# Fitting a minibinder to an immunity protein

The target is immunity protein 50 of a polymorphic toxin system from Streptosporangiaceae, or possibly one domain of it.

Target sequence: MSNDETRTVRLTVEVADCGIAGLQDKELDGYADTPAQSVGFIEVEKGCVTLHITHQWGPADFAVTIADRDPGADLATYEDIVEIGYVSMSGEVEMSGFTFDEAVMHPLPPLPAGPGTYRIRYHVKDMDWEGARDGGVDNHYLQIWPAPLEDPVVVKATSDMSEYFLDRENFKRARGL

Starting design, a minibinder of 66 residues: GYEVEVFFLEEENKVKIIVRMPDGREKEFVANLDPDDEDREIKLQISEEQSTLFVLFQGKLRFFKL

Predicted complex (target, then binder):
């Protein structure tokens, strides 16, 4: 790494029924028994990320920034922003959505520190929009950069759907404790 | 085609998924089951082009390579 290098790619995943996309390490061996962590619309197990998106059906556009260091949150553009730690076993990750059609797996640019710990910042706007989209809506923005693992953080939470996911987490925690 | 069987191993807090491929091969996958979440609906899809099983269960999405 001779310079700060930031790569932003754009991709579209298809979602069906439940508005769920995922990001997963290519070397995940199909057995993850570490406890999950979550914050709002993102949940993480070792190597594996689950993302709630703005709609239940149709294409979902993502912008993804892979950076050498914290690129800074886009507080002005997005309504809901959360951060969470992520462990990659290989530094090679791919994304797809849950769909009943043929899914397309989208490899991302290699993570800059290879295997190790990362921070993911997930930005969303128009999270309260329901139903299906026909395509072409740039509502989802991920930033991923090397960082020590730290507790999940809510950076910004203004949508009703954000309150739903945060309340559900508190409710689950209270039941189990 | 593909055949999929699902076994809820409640006492172990696991769900086991067995996929039988058209060629007769069989693969087993194990995912966590949160006992405090009563949802037992599991959503499955196989992408033949990607040789991948997609599993959505208790709000978690996993890609299992076949």
């Amino acid at each position: 790494m001779s310079n700060d290098e930031t790569r932003t790619v754009r991709l579209t995943v298809e979602v069906a029924d439940c508005g769920i996309a995922g990001l997963q390490d290519k070397e995940l061996d199909g057995y993850a028994d570490t406890p999950a962590q979550s914050v709002g619309f993102i949940e993480v197990e070792k190597g594996c990320v689950t993302l709630h998106i703005t709609h239940q059906w149709g294409p979902a556009d993502f912008a993804v920034t892979i950076a050498d260091r914290d690129p800074g949150a886009d507080l002005a553009t997005y309504e809901d922003i959360v951060e969470i730690g992520y462990v990659s076993m290989s530094g090679e990750v791919e994304m797809s959505g849950f769909t009943f059609d043929e899914a397309v797996m989208h490899p991302l640019p290699p993570l800059p520190a290879g295997p190790g710990t990362y921070r993911i910042r997930y930005h969303v706007k128009d999270m309260d929009w329901e139903g299906a989209r026909d395509g072409g809506v740039d509502n989802h923005y991920l930033q991923i950069w090397p960082a020590p693992l730290e507790d999940p953080v809510v950076v910004k939470a203004t949508s009703d759907m954000s309150e739903y996911f945060l309340d559900r987490e508190n409710f689950k925690r209270a039941r189990g404790l | 085609g593909y055949e999929v069987e699902v076994f809820f191993l409640e006492e172990e807090n696991k769900v086991k998924i067995i996929v039988r491929m058209p060629d007769g091969r069989e693969k087993e996958f194990v995912a966590n089951l949160d006992p405090d979440d009563e949802d037992r609906e599991i959503k499955l899809q196989i992408s033949e082009e990607q040789s991948t099983l997609f599993v959505l269960f208790q709000g978690k999405l996993r890609f299992f390579k076949l």

Every structure and every change in binding here comes from computation, with no measurement to confirm it.

The binder meets the target mainly through strands 3 to 6. On strand 6, its Leu61 and Phe63 lie against target strands and hydrogen-bond to them through their backbones, while its Lys60, Arg62 and Lys65 pair with target glutamates. Binder strands 4 and 5 gather around target Phe98. Each mutant is built on the running best and compared with it.

## Strand 6 and its surroundings

Problem: Is predicted binding increased, decreased or unchanged by F63Q?

Solution: Decreased. Binder Phe63 covers target Gly22, Gln24, Met95, Ser96 and Met105. Glutamine keeps the backbone hydrogen bond to Gln24 and adds a bond to Ser96, but leaves Gly22 and Met95. The polar bond apparently cannot repay the lost packing.

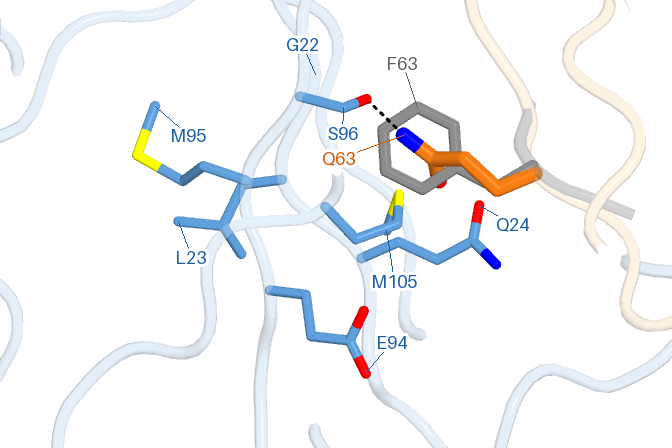
F63Q near target Gly22, Met95 and Ser96, with the old side chain gray, the new one orange and target residues blue. Here and below, any dashes link polar atoms that lie close in one sampled model; the discussion ignores those that don't recur across predictions.

Problem: Is the E48K mutant predicted to bind more tightly than the running best?

Solution: No, about as tightly. Binder Glu48, in a loop, only grazes target Glu102, and lysine finds no lasting partner. The charge is probably too far out to matter.

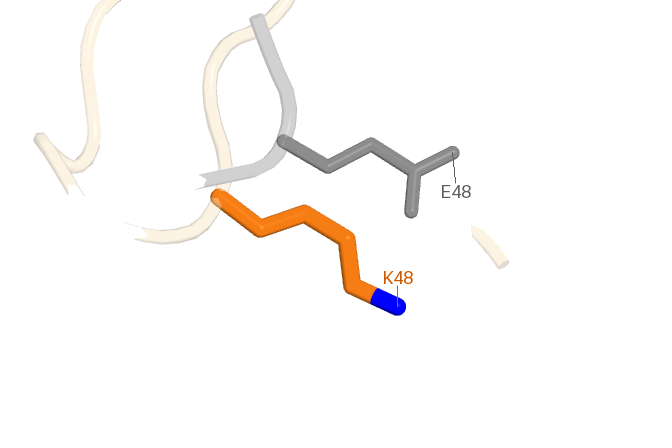
E48K, with no target residue near enough to draw.

Problem: Would L56Q+R62L hurt the binder's modelled grip?

Solution: Yes, it would weaken it. On strand 5, Gln56 keeps leucine's contacts with target Cys18, Ile20 and Phe98, but brings a polar amide to that greasy patch. Binder Leu62 touches target Cys48 and gives up arginine's salt bridge to target Glu45. Either change could be responsible.

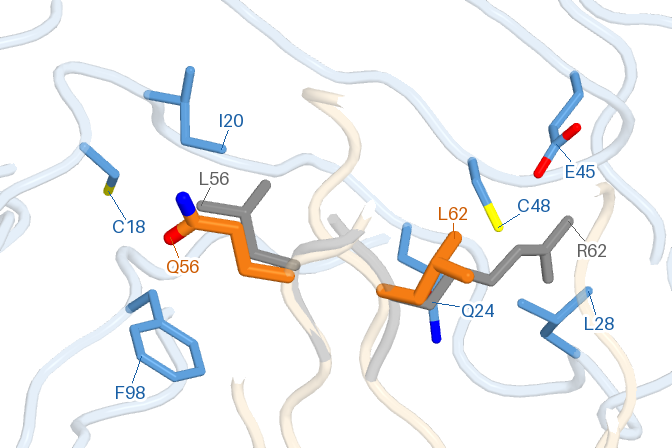
L56Q+R62L with target Cys18, Ile20, Glu45, Cys48 and Phe98.

Problem: Is N32F+F63K predicted to be the better binder?

Solution: No, it is predicted worse. On strand 3, Phe32 adds packing on target Asp33, Thr34 and Pro35. Binder Lys63, like glutamine before it, bonds to target Ser96 but abandons Gly22 and Met95. That resemblance suggests the missing ring matters, though Phe32 may contribute.

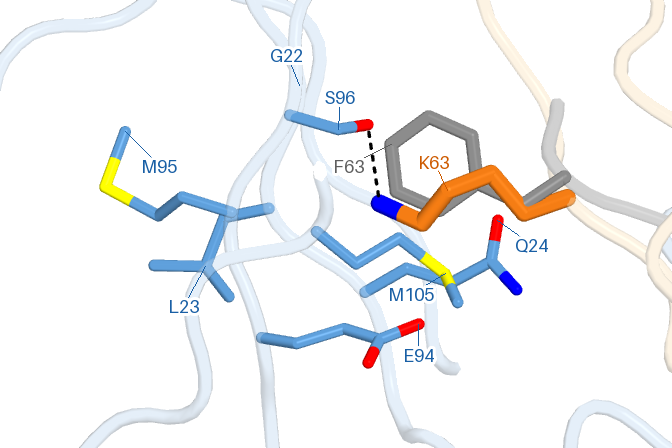
F63K with target Gly22, Gln24, Met95 and Ser96.

## The face toward target Phe98

Problem: Should we expect F54Y to bind more tightly or more loosely than the running best?

Solution: Neither; it is predicted to bind about as well. At this strand 5 position, both rings rest on target Phe98, Ala103 and Met105, and the added hydroxyl gains no hydrogen bond to the target. The starting design remains the running best.

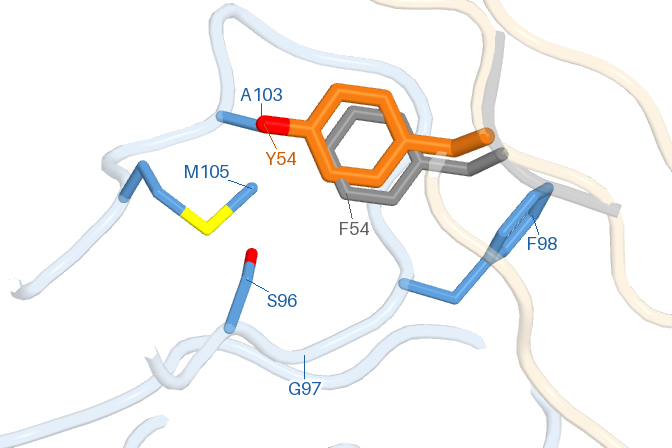
F54Y with target Phe98, Ala103 and Met105.

Problem: Does A31F+Q45V cost us any predicted binding?

Solution: No, it gains binding. On strand 4, Gln45 packs on target Phe100 and bonds to its backbone; valine loses the bond but touches both Phe98 and Phe100. Binder Phe31 merely brushes target Gly30 and Ala32, where alanine had no steady contact. A nonpolar group against the aromatic rings is a plausible cause, but neither substitution is tested alone. Both enter the running best.

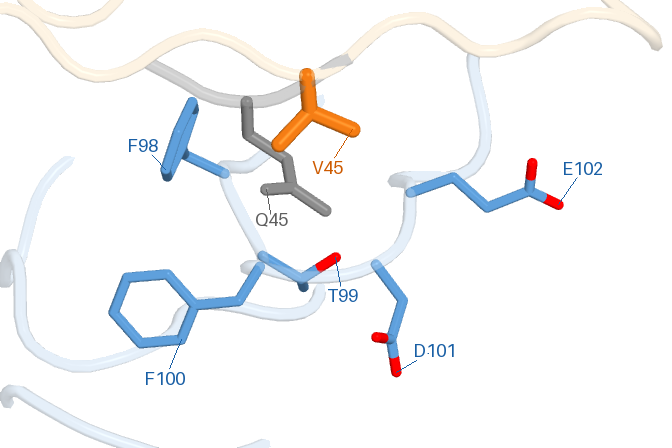
Q45V with target Phe98, Phe100 and Glu102.

Problem: How would you classify the computed effect of V45L+F54D on binding?

Solution: Sharply decreased. The mutant cannot be placed reliably on the target, so there are no new contacts to read. Aspartate puts a charge where binder Phe54 covered target Phe98, Ala103 and Met105, and leucine may crowd the space that Val45 filled. Both explanations are conjecture.

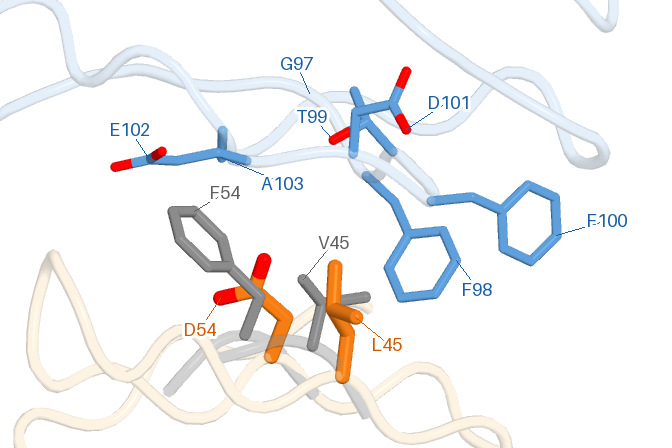
V45L+F54D with target Phe98, Phe100 and Ala103.

## Around target Ile20 and its neighbours

Problem: Does L61A bind more tightly than the running best in the prediction?

Solution: No, less tightly. Binder Leu61 nestles against target Ile20, Ala21, Gly97 and Phe98, whereas alanine only skims Ile20, Cys48 and Thr50. A methyl group seems too small to fill this hydrophobic site.

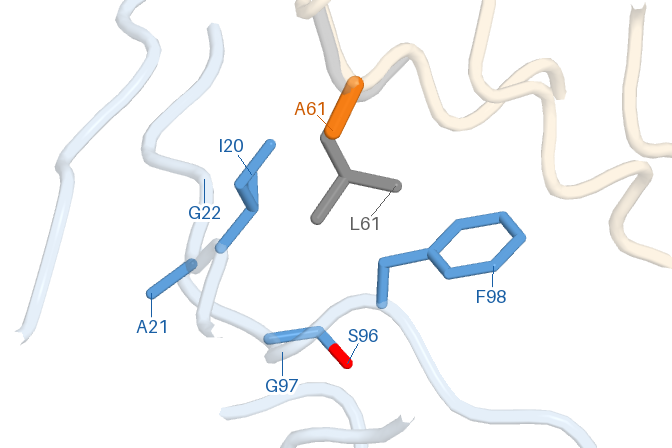
L61A with target Ile20, Ala21, Gly97 and Phe98.

Problem: Would L56Y+K60A be expected to loosen the grip?

Solution: Yes, predicted binding weakens. Binder Tyr56 extends leucine's contact with target Phe98 to Cys18 and Ile20. Binder Ala60, however, loses lysine's packing on target Glu43 and Glu45 and its salt bridge to Glu43. That loss may outweigh the added contact, or tyrosine may itself fit poorly.

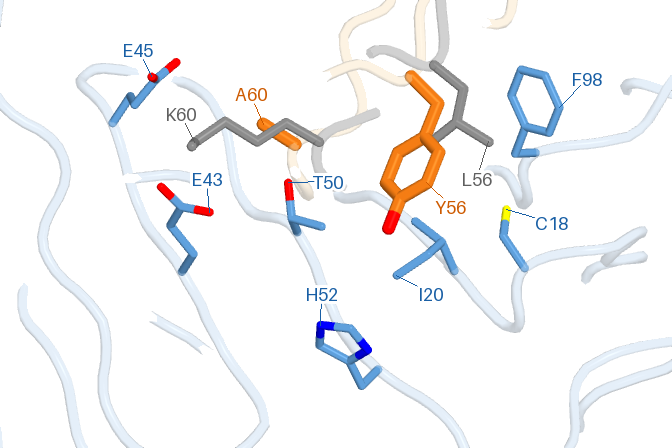
L56Y+K60A with target Cys18, Ile20, Glu43, Glu45 and Phe98.

Problem: Does K43R+L61F make the better predicted binder?

Solution: No, the two are comparable. On strand 4, Arg43 keeps lysine's packing on target Phe98 and forms a salt bridge with Asp17. Binder Phe61 retains leucine's contacts and reaches target Gly22. Meanwhile binder Phe54 slips off Phe98, so gains and losses may cancel.

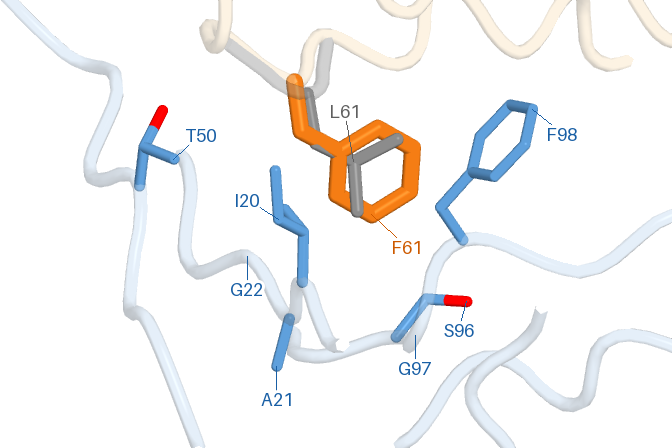
L61F with target Ile20, Gly22, Gly97 and Phe98.

Problem: Can you tell me whether V55L+L61F is modelled as tighter or looser than the running best?

Solution: Neither; it does about as well. On strand 5, Val55 hardly meets target Phe98, and leucine makes no steady contact. Binder Phe61 adds target Gly22 and Ser96, but binder Phe54 again leaves Phe98. Extra bulk at 61 looks tolerated without being rewarded.

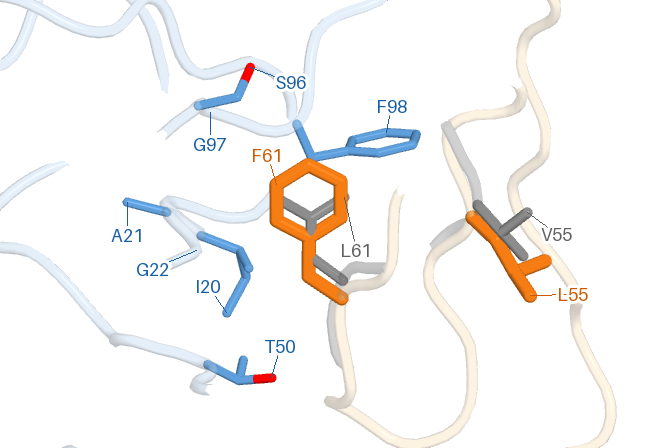
V55L+L61F with target Ile20, Gly22, Ser96 and Phe98.

Problem: Does K43V carry a cost in predicted binding?

Solution: Yes, some binding is lost. Valine touches target Phe98 just as lysine does, and binder Gln50 loses its bonds to the backbone of target Ala103 and Met105. The local contacts do not explain the result, although removing a positive charge near target Asp17 could matter. The running best is still A31F+Q45V.

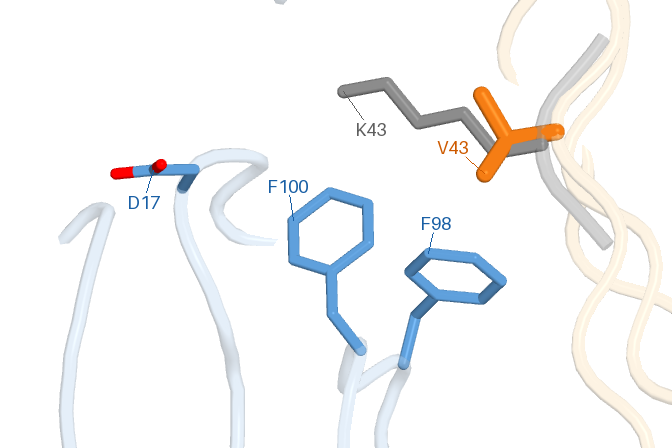
K43V with target Asp17, Phe98 and Phe100.

## Strand 6 and the binder's loops

Problem: Does F63W increase predicted binding, decrease it or leave it unchanged?

Solution: It increases it. Tryptophan keeps the contacts that binder Phe63 makes in the running best, spreads onto target Leu23, Glu94 and Met95, and hydrogen-bonds to Glu94. Binder Lys65 loses its salt bridge to that glutamate. The indole likely succeeds by offering a broad ring and a hydrogen-bond donor together, and F63W joins the running best.

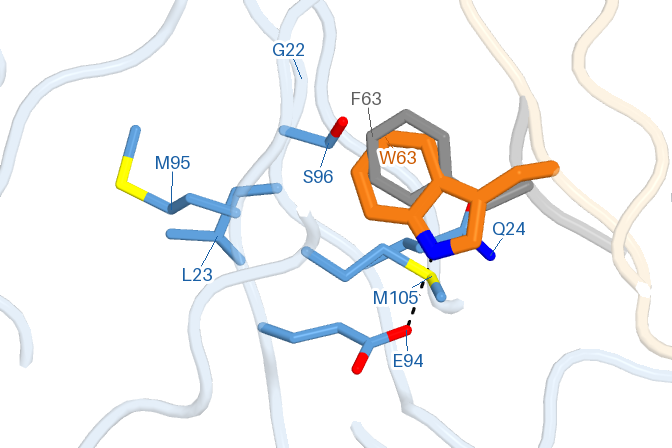
F63W with target Leu23, Gln24, Glu94, Met95 and Met105.

Problem: Is Y2D computed to bind more tightly than the running best?

Solution: No, just about as tightly. Neither tyrosine nor aspartate at this binder loop position stays in contact with the target, which probably explains the indifference.

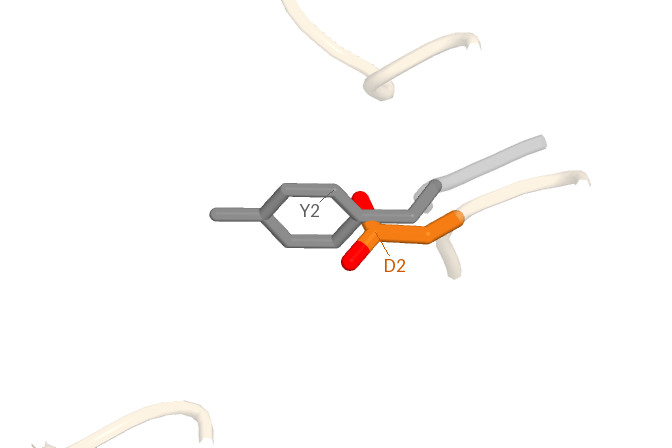
Y2D, with no target residue within drawing range.

Problem: Would E49I+K65E hurt the predicted grip?

Solution: Yes, it would weaken it. In a binder loop, Ile49 replaces a like-charge encounter with packing on target Glu102, which looks helpful. Binder Lys65 only grazes target Lys26, and glutamate has no steady partner. Backbone bonds from binder Val30 and Asn32 to target Ala32 disappear, but the contacts give no clear cause.

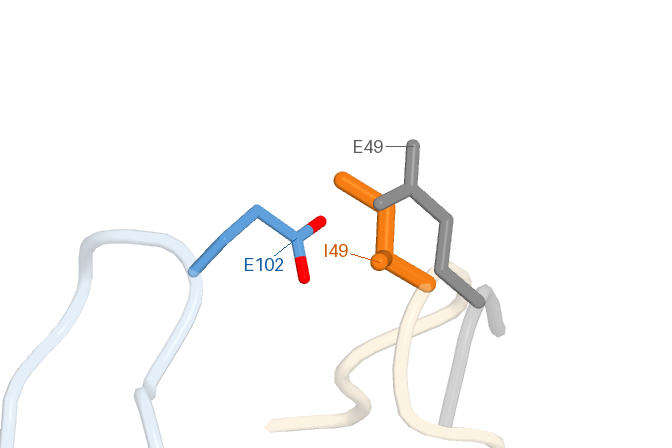
E49I with target Glu102.

Problem: Is E38D+K60I predicted to be the better binder?

Solution: Yes, it is predicted better. Binder loop position 38 has no steady target contact before or after. Binder Ile60 gives up lysine's salt bridge to target Glu43 but packs on both Glu43 and Glu45. It may cover their carbon stems and, being β-branched, favor the strand, although its effect is not separated from E38D. Both substitutions are kept.

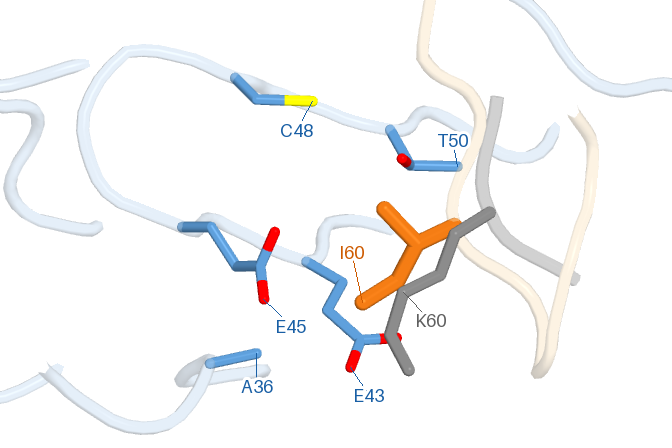
K60I with target Glu43, Glu45, Cys48 and Thr50.

## What this target wants

The best design overall is A31F+E38D+Q45V+K60I+F63W. It is predicted to bind far better than the starting design, with a confidently modelled interface.

Final sequence: GYEVEVFFLEEENKVKIIVRMPDGREKEFVFNLDPDDDDREIKLVISEEQSTLFVLFQGILRWFKL

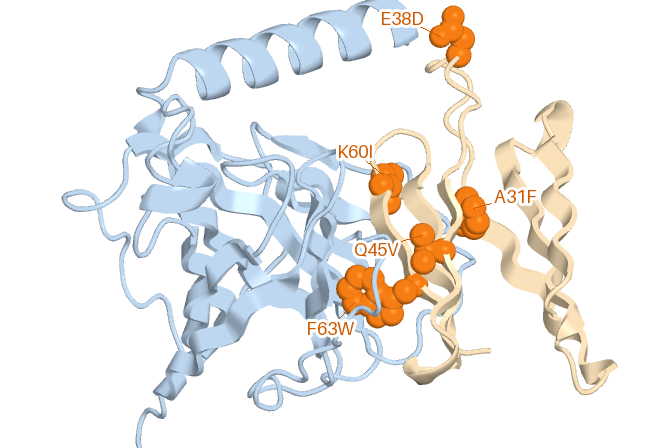
The final complex, target pale blue and binder pale orange, with side chains that differ from the start as orange spheres.

The predictions favor a well-packed binder strand 6. Position 63 wants a large aromatic, with tryptophan the best tried, covering target Gly22 to Gln24 and Glu94 to Ser96. Position 61 needs a substantial hydrophobic side chain, leucine or phenylalanine, against target Ile20 and Phe98. The best design also has isoleucine at 60 and keeps Arg62 paired with target Glu45, though both were examined only in double mutants.

Toward the target's Phe98 loop, the predictions favor keeping phenylalanine or tyrosine at binder position 54, leucine at 56 and lysine or arginine at 43, with valine at 45 in the winning combination. Binder positions 2 and 48 offer little leverage.

The predictions argue against glutamine at binder position 63, alanine at 61, valine at 43 and, above all, V45L+F54D. The other losing pairs call for caution without identifying a single culprit.